# Reading side chains at a nanobody interface with a bacterial Ig domain

The target comes from an Ig domain-containing protein of the Rhizobium/Agrobacterium group.

Target sequence: MTPFAVTYGGNRFAWSTRESVLVMPDVAGGSGRYVYALATATPLPAGLSFNSATGVFSGHVQVAGDFQFSILVWDSATGAMTTAVARIVVVK

The site spans strand residues including V35, A37, L72, W74 and M81, and loop residues such as A39, T40 and T78.

The starting nanobody, numbered sequentially: EVQLVESGGGLVQAGESLRLSCAASGSIAGAEFLGWYRQPPGKQREGVAAILGEDVIDYAESVKGRFAISKANAKNTVYLQMNSLRPEDTAVYYCKVLIAGINYWGQGTQVTVSS

A model of the two together, with the target as the first chain:
């Protein structure tokens, strides 16, 4: 199985409670066909959504916080698997 | 430590069905990944079907609509229902689970589909 890498490190460091969040994965290697899942039952803050087809976090988070999520990523063409961490900081 | 034992393989005719089972020696509740892989003769092992986290399910394109993955947490068992089997599905089938950051593999079960 061919290894691949996923990172969320290319996103903005911090977001305002007055704006919409958009946090996207950057993928190197693999087949280009990936499925994403939150690796634990970590609750998303109100207003934040996660898309398992794209790995994108999006939405309007009205509560300040420092949120961190582990994401499991599976390459459906090869069966290769990796994990990534997304950190989303929201300030007032 | 978790041990995985696959069963339900065998020889069948094209168009028939098989159900594979993967029995775990410990709890699979809360597993990050539950999945099936296969290794066709002379080829590299490839992904077939997966459950990621609680309920994200995906399939290899070649088996979509024919195969279904499921689990029974109370029985610590992962299943693969394989319908409309084709000779190209001939392979050793392996289950894999990821529990608390550790990958576990079964020994494999042979599935042979004759034309």
């Amino acid at each position: 199985m061919t290894p691949f890498a996923v990172t969320y490190g290319g996103n903005r460091f911090a977001w305002s409670t007055r704006e919409s969040v958009l946090v996207m994965p950057d993928v190197a290697g693999g087949s280009g066909r990936y499925v994403y899942a939150l690796a634990t039952a970590t609750p998303l803050p109100a207003g934040l959504s996660f898309n398992s087809a794209t790995g994108v976090f999006s939405g309007h988070v009205q509560v300040a916080g420092d949120f961190q999520f582990s994401i499991l990523v599976w390459d459906s063409a090869t069966g290769a698997m990796t994990t990534a961490v997304a950190r989303i900081v929201v300030v007032k | 430590e978790v041990q995985l034992v696959e069963s339900g393989g065998g020889l069948v005719q094209a168009g028939e069905s098989l159900r594979l089972s993967c029995a775990a020696s410990g709890s699979i509740a809360g597993a990050e990944f539950l999945g099936w892989y296969r290794q066709p003769p002379g080829k590299q092992r490839e992904g077939v079907a997966a459950i990621l986290g609680e309920d994200v399910i995906d399939y290899a394109e070649s088996v979509k609509g024919r195969f279904a993955i499921s689990k029974a947490n109370a029985k610590n068992t992962v299943y693969l229902q394989m319908n409309s089997l084709r000779p190209e599905d001939t392979a050793v089938y392996y289950c894999k689970v990821l529990i608390a950051g550790i990958n576990y593999w079964g020994q494999g079960t042979q599935v042979t589909v004759s034309s």

All structures and binding effects here come from computation, without any experiment. Each candidate is made from, and compared with, the best design so far, called the template.

## L52D

Can CDR2 take an aspartate here?

Prediction: L52D ranks far lower. The leucine rests against the target's A37, L72 and W74, while the aspartate leaves no reliable bound structure. Burying a charge in this nonpolar patch is probably costly.

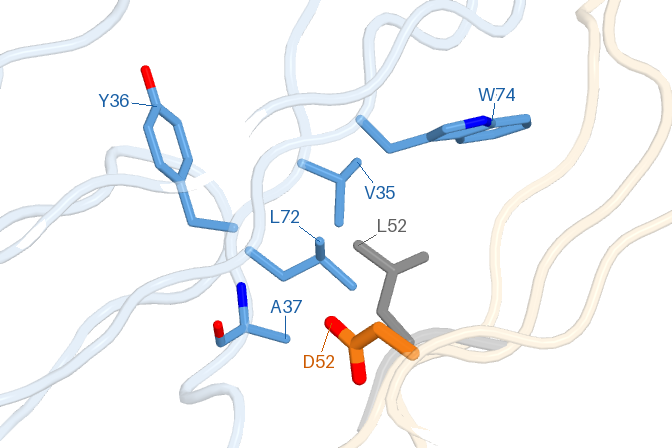
L52D overlaid on the template's pose, with the old side chain gray, the new orange, and target residues including A37, L72 and W74 blue. Here and below, any dashes link polar atoms that lie close in one sampled model; a bond that most other predictions lack is treated as absent in the text.

## A100G

What does trimming this CDR3 alanine do?

Prediction: The rank is about the same. Neither alanine nor glycine makes lasting contact with the target, so the methyl group seems dispensable.

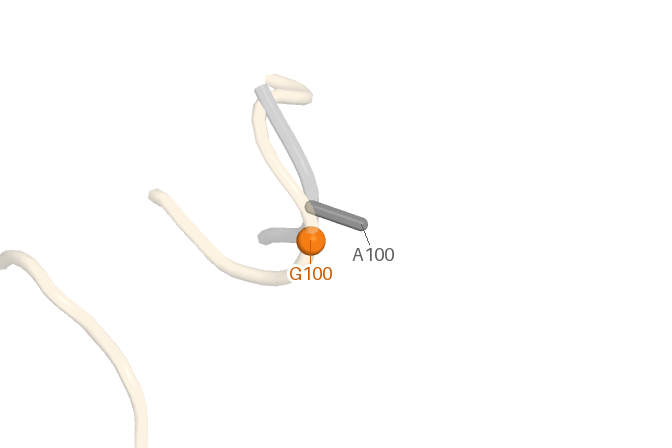
A100G, with no target residue close enough to draw.

## E54R

Does a charge reversal in CDR2 matter?

Prediction: E54R leaves predicted binding essentially unchanged. Neither side chain finds a steady partner on the target. The template keeps E54.

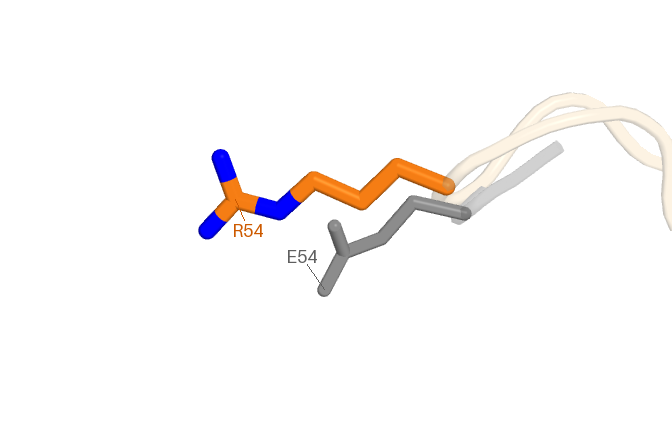
E54R, with no target residue in range.

## D58Y

How does an aromatic ring fare at CDR2 position 58?

Prediction: D58Y is a much poorer predicted binder. The aspartate lies against the target's V35 and W74, but with tyrosine no convincing complex emerges. The ring may be too large for the space.

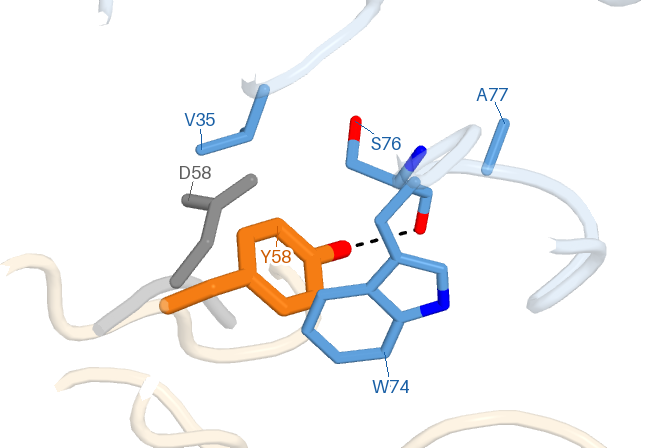
D58Y beside target V35, W74, S76 and A77.

## Y59F

What happens without this CDR2 hydroxyl?

Prediction: Y59F ranks about level with the template. Either ring only grazes the target's W74 and S76, suggesting that the hydroxyl contributes little.

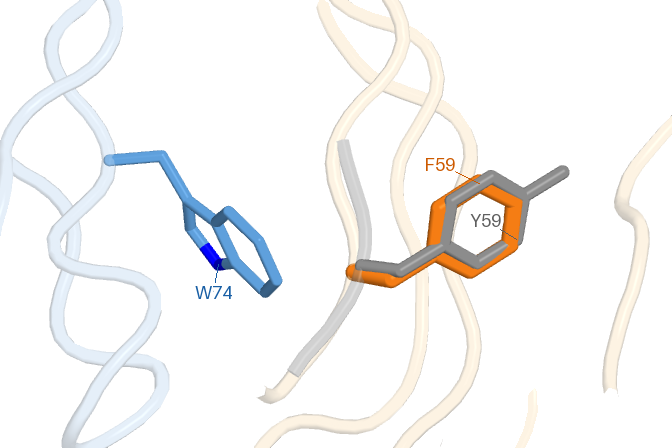
Y59F near target W74.

## L52R

Does arginine suit position 52?

Prediction: The effect is strongly negative. Leucine's fit against target A37, L72 and W74 gives way to an uncertain binding mode. Since both charges fare badly, this spot appears to need a nonpolar side chain.

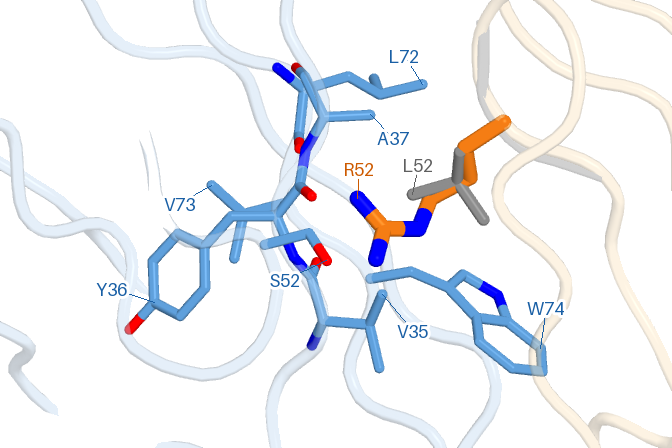
L52R overlaid on the template's pose, near target A37, L72 and W74.

## E54R+L98Y+A100D

What do these CDR2 and CDR3 substitutions do together?

Prediction: The candidate ranks higher and becomes the template. Where L98 touched target M81, the larger Y98 also reaches L72, a contact the binder's F33 gives up. The binder's E32 now meets target A39 and hydrogen-bonds to the T40 backbone.

R54 and D100, like their predecessors, have no steady contacts. Broader nonpolar coverage by tyrosine is a plausible explanation, but no candidate tests L98Y alone.

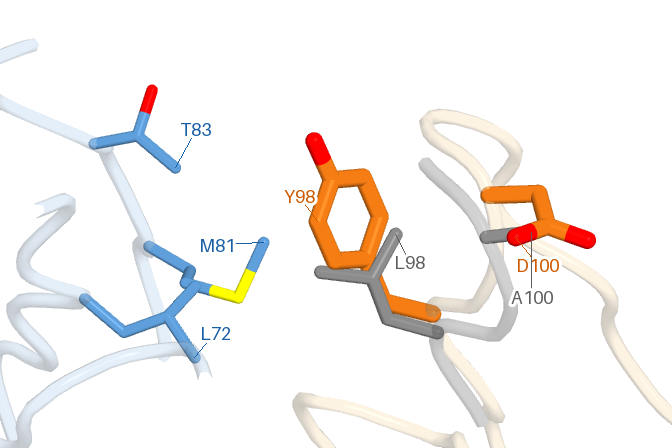
L98Y and A100D, with target L72, M81 and T83.

## F33Y

What does adding a hydroxyl to this CDR1 ring do?

Prediction: F33Y is expected to impair binding severely. Phenylalanine nestles against the target's W74 and M81, whereas tyrosine yields no dependable placement. The hydroxyl may be crowded, or buried without a partner.

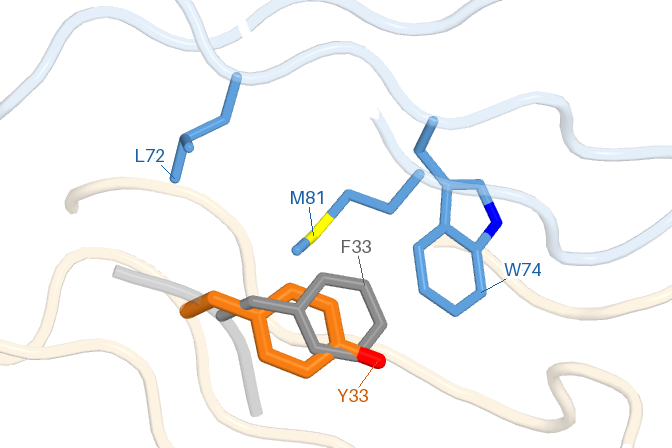
F33Y with target L72, W74 and M81.

## E32D

How does a shorter acid fare in CDR1?

Prediction: E32D is a better predicted binder and is carried forward. Like glutamate, aspartate touches target A39 and L72 and hydrogen-bonds to the T40 backbone, though it no longer packs against T40.

The backbones of binder A31 and G53 gain hydrogen bonds to T40, and Y98 reaches target T83. The shorter side chain may let the loops settle closer.

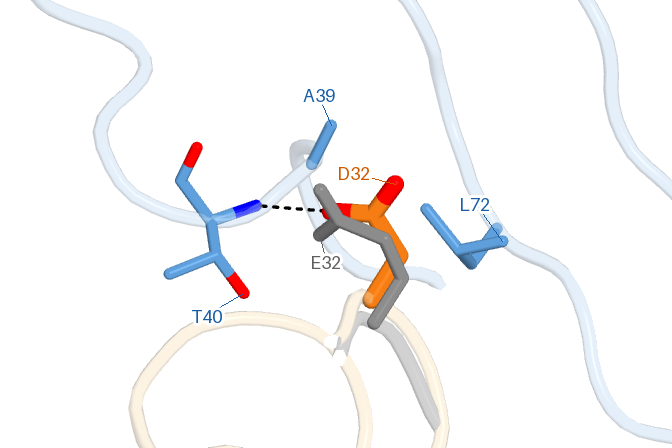
E32D with target A39, T40 and L72.

## D32P

And proline at the same position?

Prediction: D32P ranks far lower. Proline keeps the contact with target A39 but loses L72 and the hydrogen bond to T40. Binder A31 and G53 also release T40, and L52 loses target V73, although F33 regains L72. Proline's side chain cannot hydrogen-bond, and its ring may distort the loop.

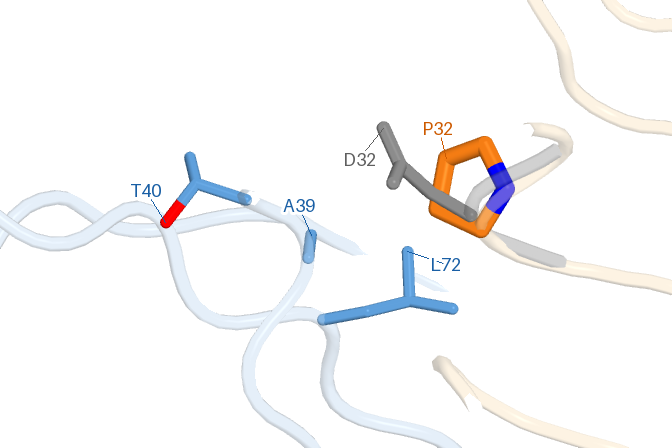
D32P with target A39, T40 and L72.

## G30N

Does a side chain at CDR1 position 30 make a difference?

Prediction: The effect is negligible, and G30 stays. Glycine and asparagine each just brush the target's T40.

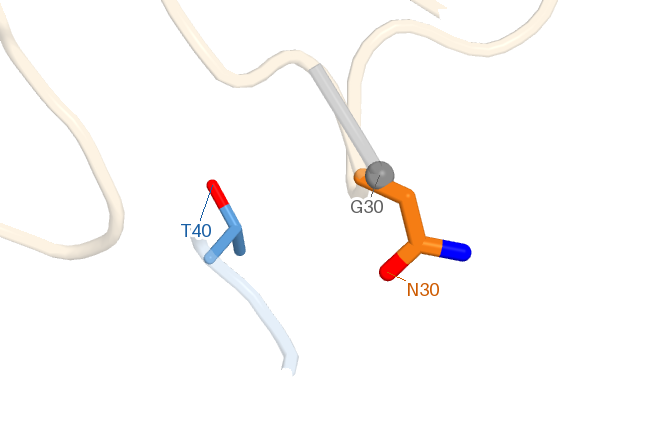
G30N near target T40.

## G53W

How does tryptophan fare in place of this CDR2 glycine?

Prediction: G53W is a far poorer predicted binder. Glycine's backbone hydrogen-bonds to target T40, while the tryptophan version has no trustworthy docking position. So close an approach probably leaves no room for the rings.

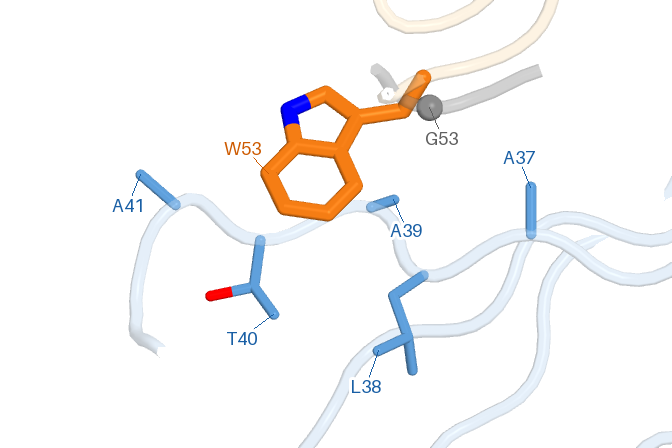
G53W beside target A37, L38, A39, T40 and A41.

## Y98G

What follows from removing this CDR3 side chain?

Prediction: The effect is large and negative. Tyrosine covers target L72, M81 and T83, and glycine holds none of them. Binder Y37 trades its hydrogen bond to target W74 for simple packing, and L52 loses target V73. Bulk at 98 seems to support the wider interface.

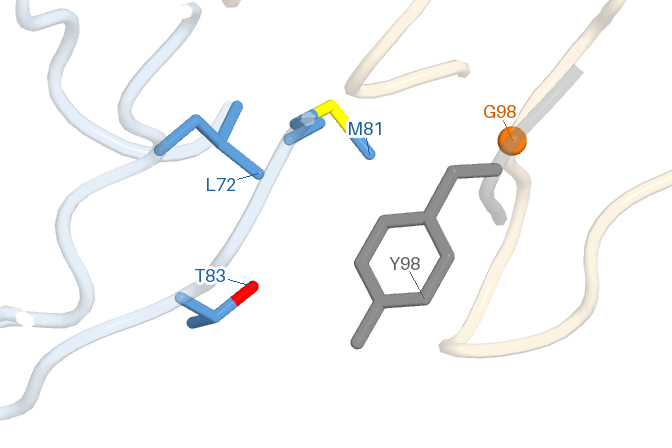
Y98G with target L72, M81 and T83.

## G53S

What about serine at position 53?

Prediction: G53S ranks much lower. Serine hydrogen-bonds to the backbone of target L38 and touches A39, replacing glycine's bond to T40. Binder R54 picks up target L38 and T42, and F33 gains L72.

However, binder A31 loses target T40, D32 loses L72 and L52 loses V73. Even a small side chain apparently shifts the loops, and the new contacts do not compensate.

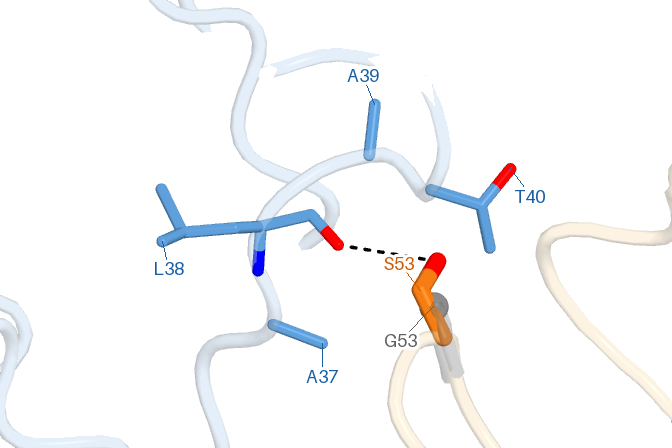
G53S with target A37, L38, A39 and T40.

## D58A

How does alanine fare at position 58?

Prediction: D58A is expected to improve binding and becomes the template. Alanine keeps aspartate's contacts with target V35 and W74, and binder framework residue G47 gains a backbone-to-backbone hydrogen bond with target T78. Alanine probably spares these nonpolar neighbors a charge without bringing tyrosine's bulk.

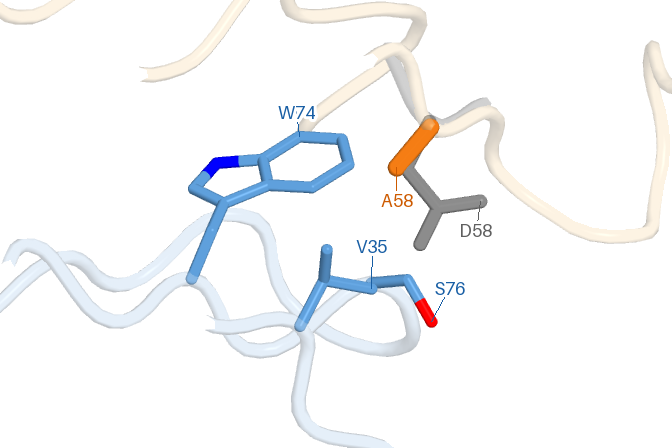
D58A with target V35, W74 and S76.

## D32E+R54V+D100A

What is the joint effect of a substitution in each CDR?

Prediction: This candidate ranks lower. E32 keeps target A39 and L72 but lacks aspartate's hydrogen bond to T40, and binder A31 and G53 lose theirs too. V54 sits against target A41, which arginine only skimmed, and position 100 still has no steady contact.

The loss around T40 fits the earlier preference for aspartate at 32, though the substitutions' effects cannot be separated.

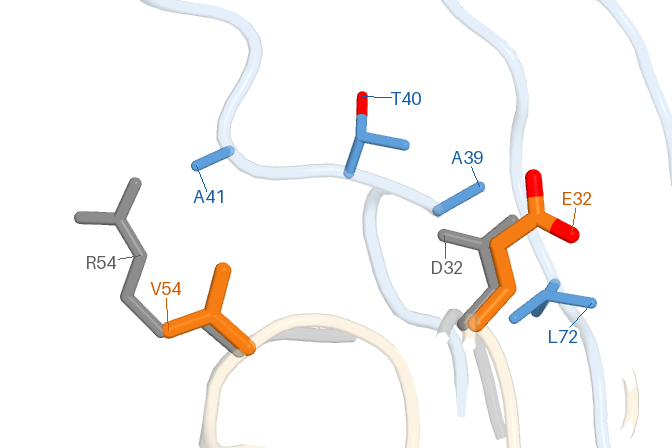
D32E and R54V with target A39, T40, A41 and L72.

## The resulting design

The best design carries E32D+E54R+D58A+L98Y+A100D. It ranks far higher than the start, with a confidently predicted interface.

Its sequence: EVQLVESGGGLVQAGESLRLSCAASGSIAGADFLGWYRQPPGKQREGVAAILGRDVIAYAESVKGRFAISKANAKNTVYLQMNSLRPEDTAVYYCKVYIDGINYWGQGTQVTVSS

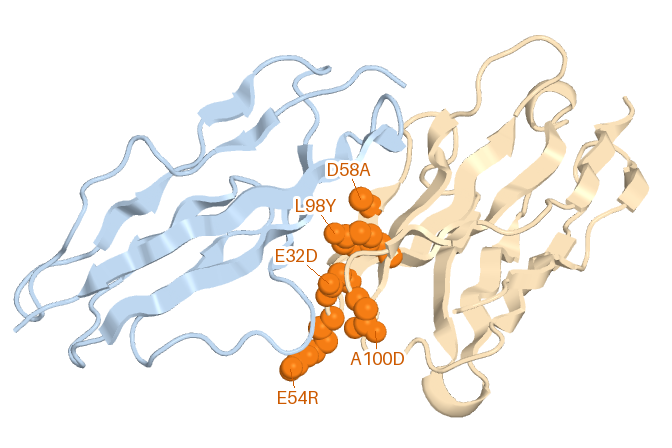
The whole complex, target pale blue and binder pale orange, with side chains that differ from the start as orange spheres.

## What this target wants

The predictions favor close-fitting, uncharged side chains over the target's A37, L72, W74 and M81. On the binder, that means phenylalanine at 33, leucine at 52 and a large residue such as tyrosine at 98. Position 58, beside target V35 and W74, does best small and nonpolar. Binder Y37, A50 and V56 also line the interface, but were never varied.

Around the target's T40, the predictions favor a short hydrogen-bonding aspartate at binder position 32 and glycine at 53, with the backbones of A31 and G53 adding their own bonds. Binder positions 30, 54, 59 and 100 tolerate the single substitutions tried.

The modelled results argue against charge at binder position 52, a hydroxyl on F33, proline at 32, a bulky ring at 58, glycine at 98, and even a small side chain at 53.